Walking through a nanobody design for molybdenum cofactor guanylyltransferase

The target is molybdenum cofactor guanylyltransferase from Alphaproteobacteria.

Target sequence: MIEPMKSSISDNVIGVILAGGQSRRFGGGDKFIRELKGEPLVDRVIERVRPQTSQMIISSNAETPHLTKFRLPIVADVIEGQAGPLAGILSGMEWTRENASDCDWIVSFPTDAPFVPLDLVAQMHEQAVADDAEIVCAASGGRTHPVCALWRVNLAGNLRQVMEEEEMRKIDLWTARHRLSVLEFSDQPYDPFFNINRPEDLEQAETILAGLSG

Starting nanobody, numbered sequentially along the chain: QVQLQESGGGLVQAGGSLRLSCATSTHLDNINIMAWFRQAPGKEREFVAVLILSSGDTDYANSVKNRFTISRDNAKNTVYLQMNSLKPEDTAVYYCAAIRYLRGSKITTDYNNWGQGTQVTVSS

Predicted complex (target, then binder):
């Protein structure tokens, strides 16, 4: 008996929100709870990404009300210590392998980029197929955004091995070892990967938000 | 499109050294990542070394750590792989590869910018 084919690309992808960091540029605390026009950054990211994936999970070592309100799985780092975004990516891959084994991909998102494209996952998956890529990294405005990427779940074994045995922590160094593709998105009329890392970034973010009438 | 030309391969005895060169058709400031891969007959292409040009960060496969060093010469638009303490297991065709991302370009760059390869043979 032939198993039913998946009807859309989103059915094959788990979304992973990388929510583990603290913002030193905002004077400490969890940067994802900082607000843009009265709504926390993480809320805006989840709203834009959730429709693009089969299911979402949150990578965080803490279960705070700001995260538990979404009623999504919260997955702690599987690598001890403060191991950066690769630890969250690994945790997302391993969770997917254990809990959603029919999904071949994860897509990762930071909490500080509330304007990510509404068709991001579809475009990344199309490029992964076209290029036979294991990783598709987003780019815009002349630079890459390594924490906003599509990843094959079957890389989990290698990632765990290099993080444990080689103490790998730098995302660009690890991705360079694999079939990596870079997908550029237009930065007009605004950069969809604009990060809100500093208080002054909020003013530009408000301008971007005001331009979105829908 | 970046053109990449490897050179410096050859036959060397075990324990010897060799330096591979990868000349690029563009200034290295226009390239994001340079890497070396190798492929032995009947095996898949495997990672050897990487250089992130903007930060200077480097990394190596475990099998070559402390024996191989990746470096660059901006004046010559060239990246090098210094290979010391060579072993018969290092015998392969060595390829350099690049990721290049241009501001404002529609070009999506991956490791599809490869040189033609240079043979390294290590005799026992």
């Amino acid at each position: 008996m032939i198993e039913p084919m998946k009807s859309s690309i989103s059915d094959n992808v788990i979304g992973v929100i990388l929510a583990g960091g603290q913002s030193r540029r905002f004077g400490g605390g969890d940067k994802f709870i900082r607000e843009l026009k009265g709504e926390p950054l993480v809320d805006r990211v989840i709203e834009r990404v959730r429709p693009q994936t089969s299911q979402m999970i949150i990578s965080s070592n803490a279960e705070t009300p700001h995260l538990t309100k979404f009623r999504l799985p919260i997955v702690a780092d599987v690598i001890e210590g403060q191991a950066g975004p690769l630890a969250g990516i690994l945790s997302g891959m391993e969770w997917t392998r254990e809990n959603a084994s029919d999904c071949d991909w994860i897509v990762s998102f930071p909490t500080d980029a509330p304007f990510v494209p509404l068709d991001l996952v579809a475009q990344m998956h199309e490029q992964a197929v076209a290029d036979d890529a294991e990783i598709v990294c987003a780019a815009s405005g002349g630079r890459t955004h390594p924490v906003c990427a599509l990843w094959r779940v079957n890389l989990a074994g290698n990632l765990r091995q290099v993080m444990e045995e080689e103490e790998m922590r730098k995302i660009d160094l690890w991705t360079a070892r694999h079939r990596l593709s870079v997908l550029e998105f237009s930065d007009q009329p605004y950069d969809p990967f604009f990060n809100i890392n500093r208080p002054e970034d909020l003013e530009q973010a408000e301008t971007i938000l005001a331009g979105l009438s829908g | 499109q970046v053109q990449l030309q490897e050179s410096g391969g050859g036959l060397v005895q075990a324990g010897g050294s060799l330096r591979l060169s990868c000349a690029t058709s563009t200034h290295l400031d226009n390239i994001n990542i340079m890497a070396w891969f190798r492929q032995a007959p009947g095996k898949e292409r495997e990672f050897v070394a990487v250089l992130i040009l903007s930060s200077g960060d480097t990394d190596y496969a475990n099998s070559v750590k402390n024996r191989f060093t990746i470096s660059r010469d901006n004046a010559k638009n060239t990246v090098y792989l210094q290979m010391n303490s060579l072993k018969p297991e290092d015998t392969a065709v060595y390829y350099c590869a690049a990721i290049r991302y241009l501001r404002g370009s529609k070009i999506t760059t991956d490791y599809n910018n490869w040189g033609q390869g240079t043979q390294v043979t290590v005799s026992s």

All structures and binding outcomes here are computed, not measured.

The first trial makes p.Arg103Tyr in the binder's CDR3 loop, and predicted binding is about the same. The arginine only grazes target Gly141, so there may be little to lose. The tyrosine variant cannot be placed reliably, leaving its contacts unknown. The starting sequence remains the working design.

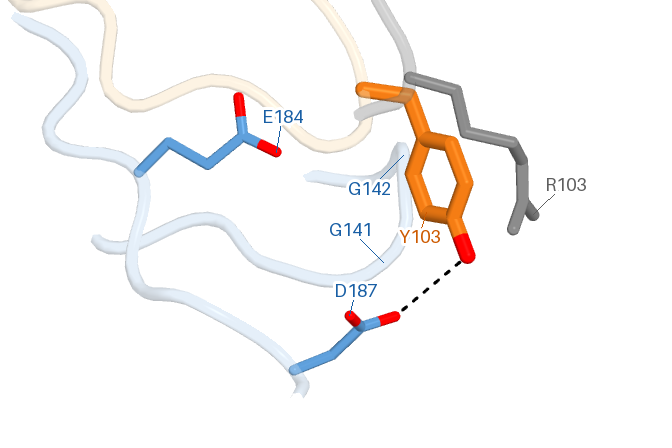
Binder change p.Arg103Tyr, with the old side chain gray, the new one orange, and target Gly141, Gly142, Glu184 and Asp187 blue. The close-ups each come from a single predicted structure, whose polar contacts are dashed; some don't hold up in repeat predictions, and the text doesn't count them.

Trial 2, p.Tyr111Phe in CDR3, ranks worse and is dropped. Binder Tyr111 rests against Ala176 in a target helix and hydrogen-bonds to its backbone. Phenylalanine keeps the ring but lacks the hydroxyl, so losing that bond is a plausible cause, although the variant's structure is too uncertain to confirm it.

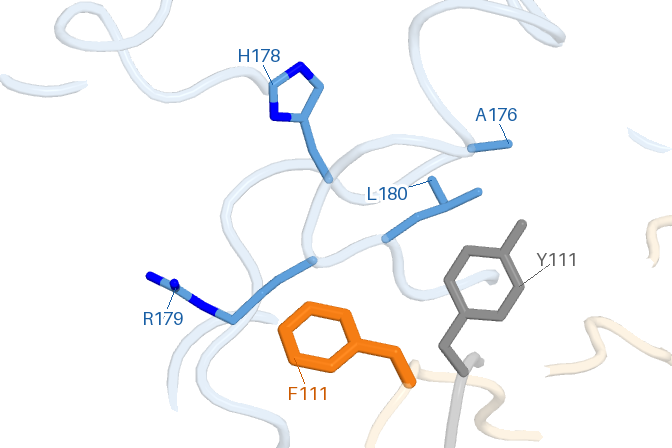
The p.Tyr111Phe change beside target Ala176, His178, Arg179 and Leu180.

Trial 3 pairs p.Ser105Asp with p.Asp110Ser in CDR3 and is predicted to bind far better. Binder Asp110 lies against target Ser181, close to the negative charge of target Asp131, whereas the neutral serine has no stable contact. Binder residue 105 skims target Glu184 either way, and binder Ile99 gains packing against target Val182. Relief of charge repulsion is a likely explanation, but neither change is tested alone. Both enter the working design.

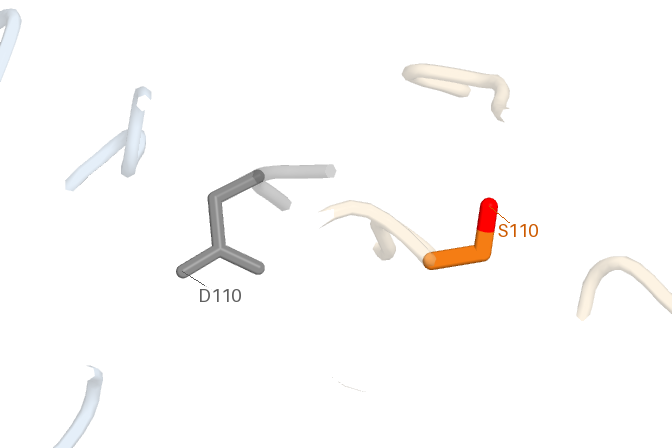
The p.Asp110Ser change, with the old binder overlaid on the new pose.

Trial 4 combines p.Thr58Ile in CDR2 with p.Arg103Pro and p.Ile107Val in CDR3, and the ranking is essentially unchanged. Proline settles against target Gly142, replacing the arginine's faint contacts, and binder Tyr101 gains packing against target Val182. Binder Ile58 has no lasting contact, while valine at 107, like isoleucine, only brushes target Val182 and Glu184. None of these changes is kept.

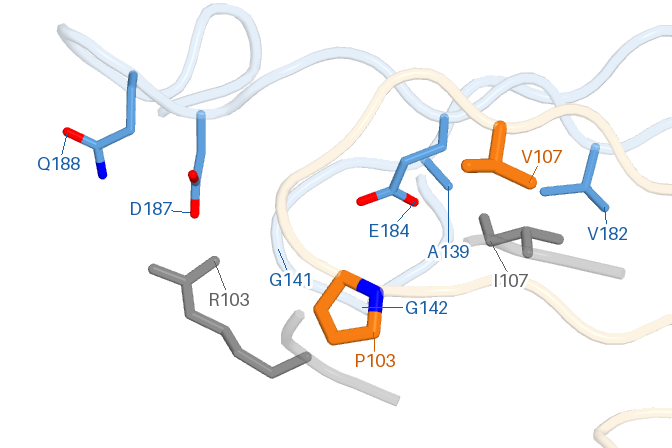
Changes p.Arg103Pro and p.Ile107Val near target Gly141, Gly142, Val182 and Glu184.

In trial 5, p.Ile33Tyr in CDR1 is predicted to impair binding severely. The isoleucine sits against target Ala176. Tyrosine keeps that contact, reaches target Leu180 and hydrogen-bonds to target Asp172, while binder Asn62 loses its hydrogen bond to target Glu166. The larger ring may shift the binder's seating, though the contacts do not fully explain so large a drop. Ile33 stays: extra contacts need not mean a better design.

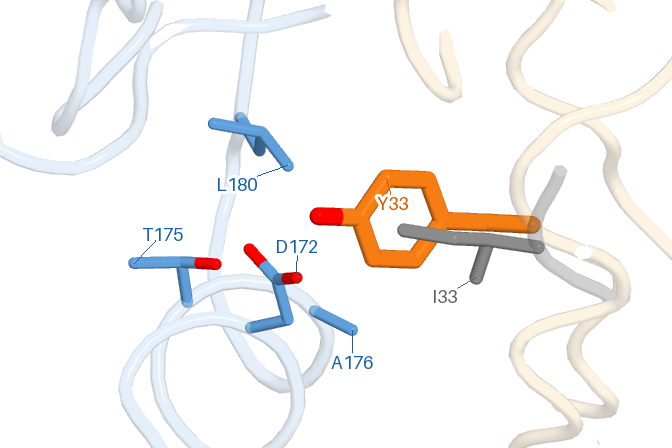
The p.Ile33Tyr change among target Asp172, Thr175, Ala176 and Leu180.

Trial 6 makes p.Ile33Leu in CDR1 with p.Tyr111Leu and p.Asn112Phe in CDR3, and ranks far worse. Binder Leu33 still meets target Ala176, but Leu111 loses the tyrosine's bond to that residue's backbone, and Phe112 loses the asparagine's bond to target Asp131. Contacts with target Leu173 and Glu166 also thin out. Trading hydrogen-bonding groups for hydrophobic ones that hardly reach the target probably contributes. The set is discarded.

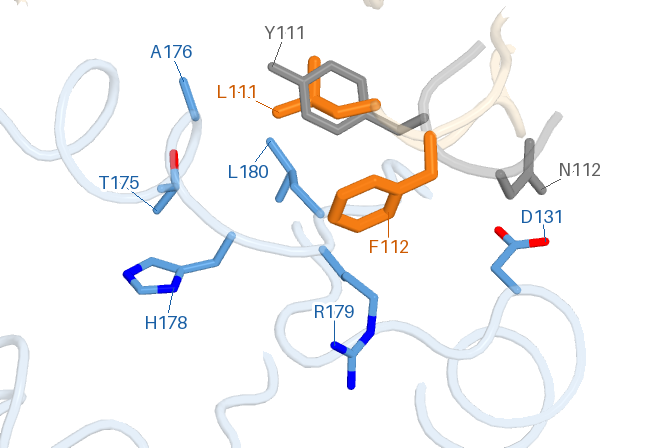
Changes p.Tyr111Leu and p.Asn112Phe with target Asp131, Ala176, His178 and Leu180.

Trial 7, p.Thr108Ser in CDR3, is predicted to improve binding. Neither side chain holds a steady contact with the target. Elsewhere, binder Asp59 is no longer close to the like charge of target Glu166, but binder Asn62 loses its bond to that glutamate and binder Asp57 its packing against target Leu173. These mixed shifts do not clearly explain why removing a methyl group helps. Ser108 joins the working design.

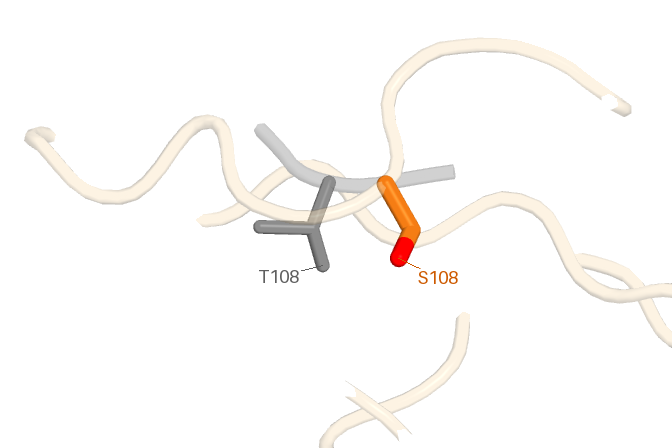
The p.Thr108Ser change in the binder.

With p.Asp59Glu in CDR2, trial 8 ranks worse. Binder Asp59 lies against target Leu173 and forms a salt bridge with target Arg177. Glutamate keeps the leucine contact and reaches target Met168, but loses the bridge and approaches the negative target Glu166. Its extra carbon seems to carry the same charge to a less favorable spot, so Asp59 is retained.

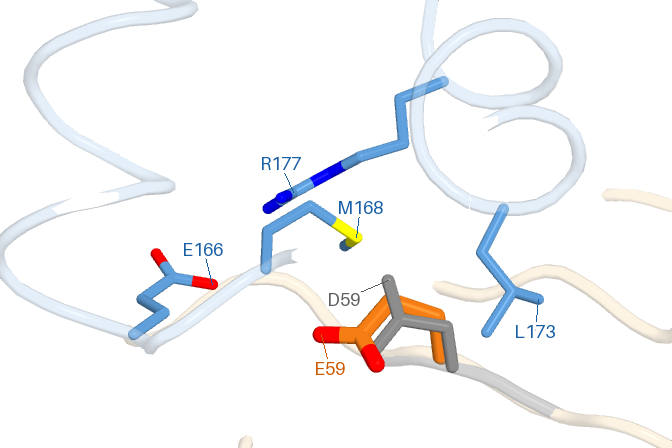
The p.Asp59Glu change among target Glu166, Met168, Leu173 and Arg177.

Trial 9 brings together p.Thr58Ile in CDR2 and p.Ile107Val and p.Thr109Tyr in CDR3, and is predicted to bind better. Binder Val107 gains a backbone-to-backbone hydrogen bond with target Glu184, while residue 109 keeps its own with target Val182. Binder Ile58 only skims target Leu173, as threonine does, and binder Asp57 and Tyr101 gain packing against target Leu173 and Gly142, respectively. CDR3 appears to pair more fully with the target's strand. The changes at 58 and 107 bring no gain in trial 4, but the surrounding sequence differs, so Tyr109 cannot take sole credit. All three are carried forward.

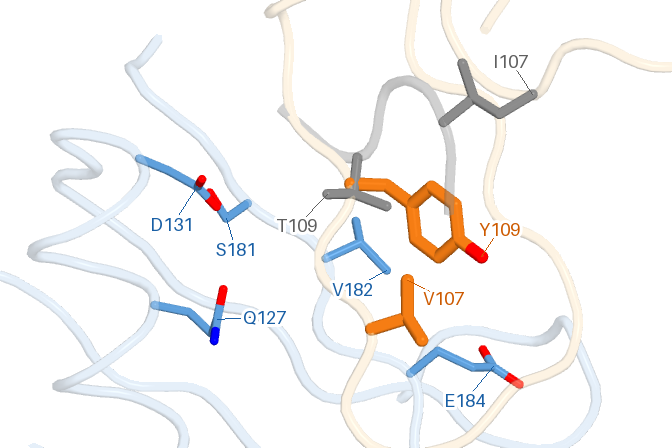
Changes p.Thr109Tyr and p.Ile107Val with target Gln127, Asp131, Ser181, Val182 and Glu184.

Trial 10 tests p.Ile58Val in CDR2 with p.Gly104Arg and p.Tyr109Phe in CDR3, and is predicted to bind far worse. In the working design, the backbones of Gly104 and Tyr109 bond to those of target Ser186 and Val182. Both links vanish: Arg104 finds no stable partner, and Phe109 leans on target Leu180 instead. Binder Asp105 also lets go of target Ser186, while residue 58 stays marginal. The loop seems to slip off the strand, and no change is kept.

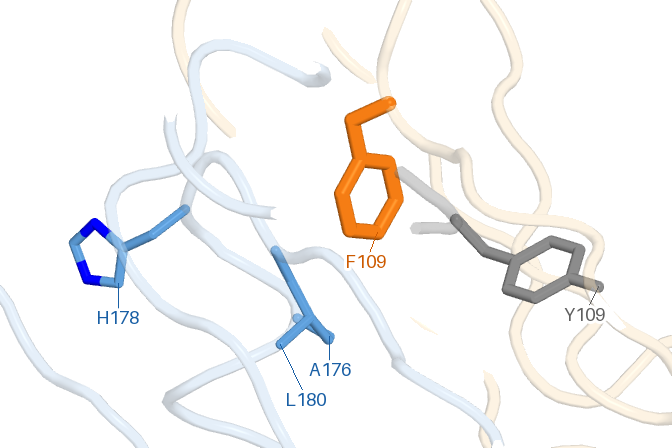
The p.Tyr109Phe change near target Ala176, His178 and Leu180, with the old binder overlaid on the new pose.

Trial 11 makes p.Gly104Glu alone, and it ranks worse. The backbone bond to target Ser186 gives way to a glancing contact with target Glu184. Binder Lys106 loses its salt bridge to target Asp119 and its packing against target Phe185, and new contacts from binder Ile33 and Tyr101 apparently do not compensate. Glycine allows backbone shapes that other residues resist, which could explain why both replacements lose the same bond. Gly104 stays.

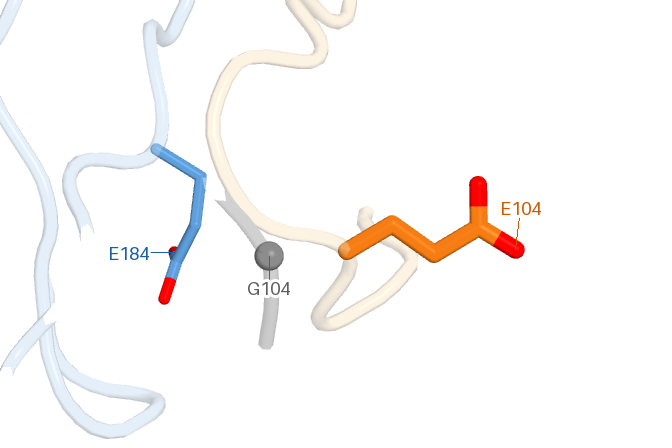
The p.Gly104Glu change beside target Glu184.

In trial 12, p.Ser110Tyr and p.Tyr111Asp are predicted to impair binding greatly. Binder Ser110 by now nestles against target Asp131 and Ser181, whereas the bulky tyrosine lies against target Arg179. Binder Asp111 gives up the bond to target Ala176 and brings a negative charge near target Asp131, recalling the repulsion removed in trial 3. The bonds to target Ser186 disappear too. Bulk, charge or both may be responsible, and the pair is set aside.

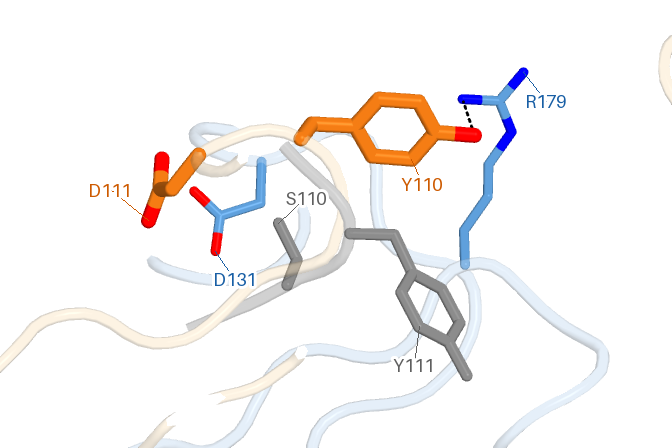
Changes p.Ser110Tyr and p.Tyr111Asp near target Asp131 and Arg179, with the old binder overlaid on the new pose.

Trial 13 combines p.Asp105Gly, p.Tyr109His and p.Ser110Thr, and is predicted to bind worse. Binder His109 preserves the backbone bond to target Val182, and Thr110 adds a bond to the backbone of target Leu180. However, binder Gly105 lacks the aspartate's hold on target Ser186, Gly104 loses its bond there too, and Lys106 loses its links to target Asp119 and Glu184. Losses in one part of the loop seem to outweigh gains in another, and the working design stands.

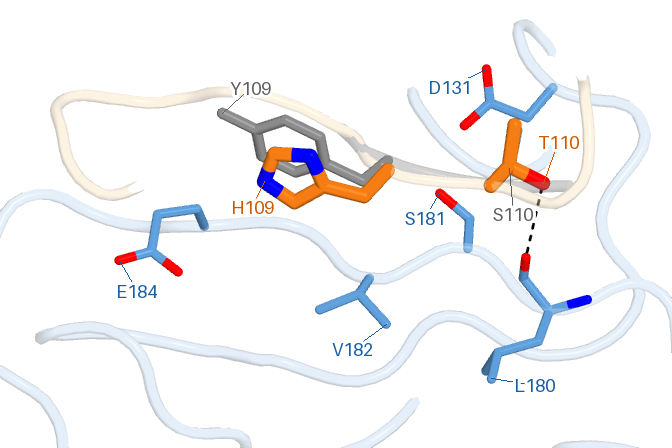
Changes p.Tyr109His and p.Ser110Thr with target Asp131, Leu180, Ser181 and Val182.

Trial 14, p.Arg103Val with p.Asp105Ser, ranks far worse. Unlike in the early trials, binder Arg103 now forms a salt bridge with target Asp187. Valine cannot, and rests against target Gly142 instead. Binder residues 104 and 105 lose their bonds to target Ser186, and Lys106 its bridge to target Asp119. The arginine may matter more now that it has a charged partner. Neither change is kept.

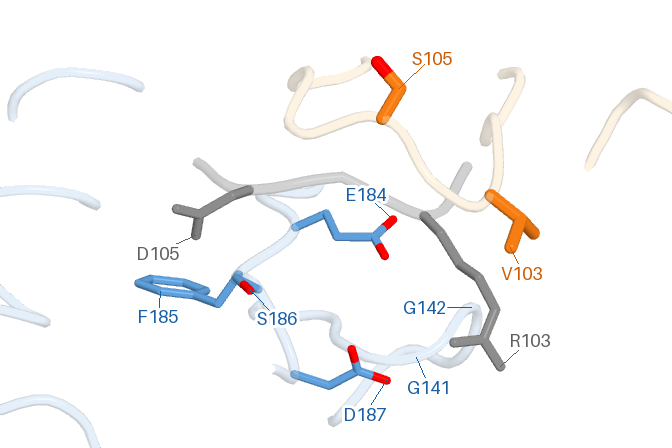
Changes p.Arg103Val and p.Asp105Ser near target Gly142, Glu184, Ser186 and Asp187.

Trial 15 pairs p.Asp105Ser with p.Tyr109Ser and ranks about level with the working design, which is retained. Binder Ser105 loses the hydrogen bond to target Ser186, but Ser109 keeps the backbone bond to target Val182, an interaction that needs no ring. Binder Arg103 gains a salt bridge to target Glu184, and some packing shifts elsewhere. The tolerance of Ser105 here points toward Val103 as the problem in trial 14, without proving it.

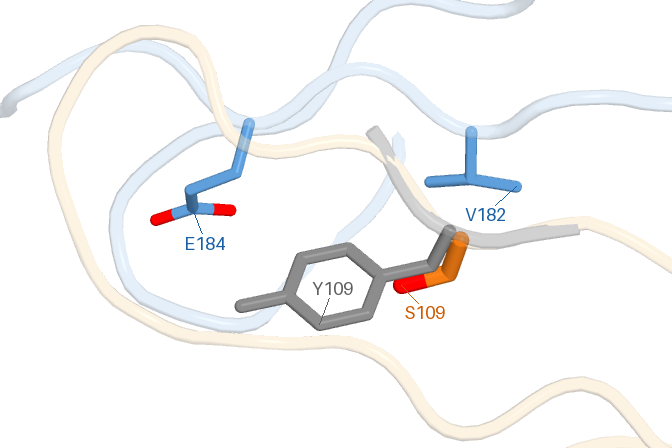
The p.Tyr109Ser change beside target Val182 and Glu184.

In trial 16, p.Arg103Ile with p.Val107Ile is predicted to bind far worse. Binder Ile103 meets target Gly142 but cannot bridge to target Asp187, and Ile107 loses the backbone bond to target Glu184. The bonds from binder Gly104 and Asp105 to target Ser186 go as well. The resemblance to trial 14 suggests that Arg103 helps anchor the loop, though the change at 107 may share the blame. Both are dropped.

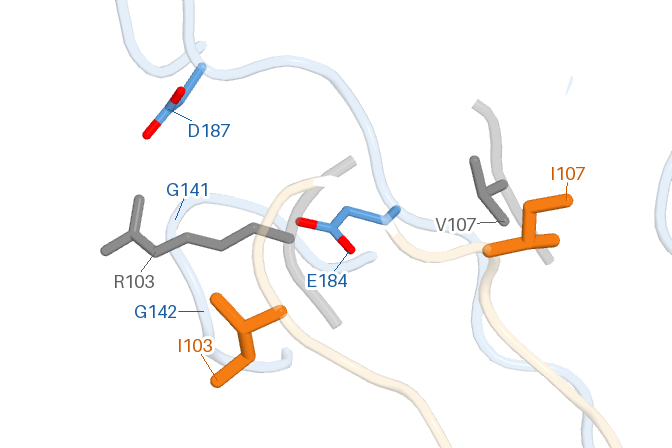
Changes p.Arg103Ile and p.Val107Ile near target Gly141, Gly142, Glu184 and Asp187.

The best design overall is the working design from trial 9. It carries p.Thr58Ile, p.Ser105Asp, p.Ile107Val, p.Thr108Ser, p.Thr109Tyr and p.Asp110Ser, ranks far better than the start, and has a confidently predicted interface.

Final sequence: QVQLQESGGGLVQAGGSLRLSCATSTHLDNINIMAWFRQAPGKEREFVAVLILSSGDIDYANSVKNRFTISRDNAKNTVYLQMNSLKPEDTAVYYCAAIRYLRGDKVSYSYNNWGQGTQVTVSS

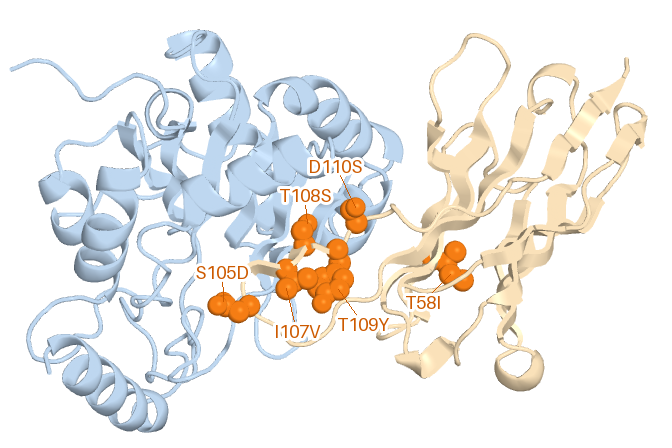
The final complex, with the target pale blue, the binder pale orange and side chains that differ from the start as orange spheres.

The predictions favor a binder whose CDR3 runs along target Val182 to Ser186, bonding backbone to backbone through binder positions 104, 106, 107 and 109. Glycine is preferred at 104, and every variant that loses its bond to target Ser186 ranks worse. Valine suits 107, while serine is tolerated at 105 and 109 together. Positive side chains at binder 103 and 106 meet target Asp187 and Asp119. Near target Asp131, small neutral serines are favored at binder 108 and 110.

Against the target's helix, the predictions favor binder Tyr111 for its hydroxyl and the short Asp59 for its bridge to target Arg177, with binder Phe47 and Ile52 packing alongside and Asp57 pairing with nearby target Lys170. They argue against tyrosine at binder 33, a longer acid at 59, branched hydrophobic residues at 103 once its salt bridge has formed, and negative charge close to target Asp131 or Glu166.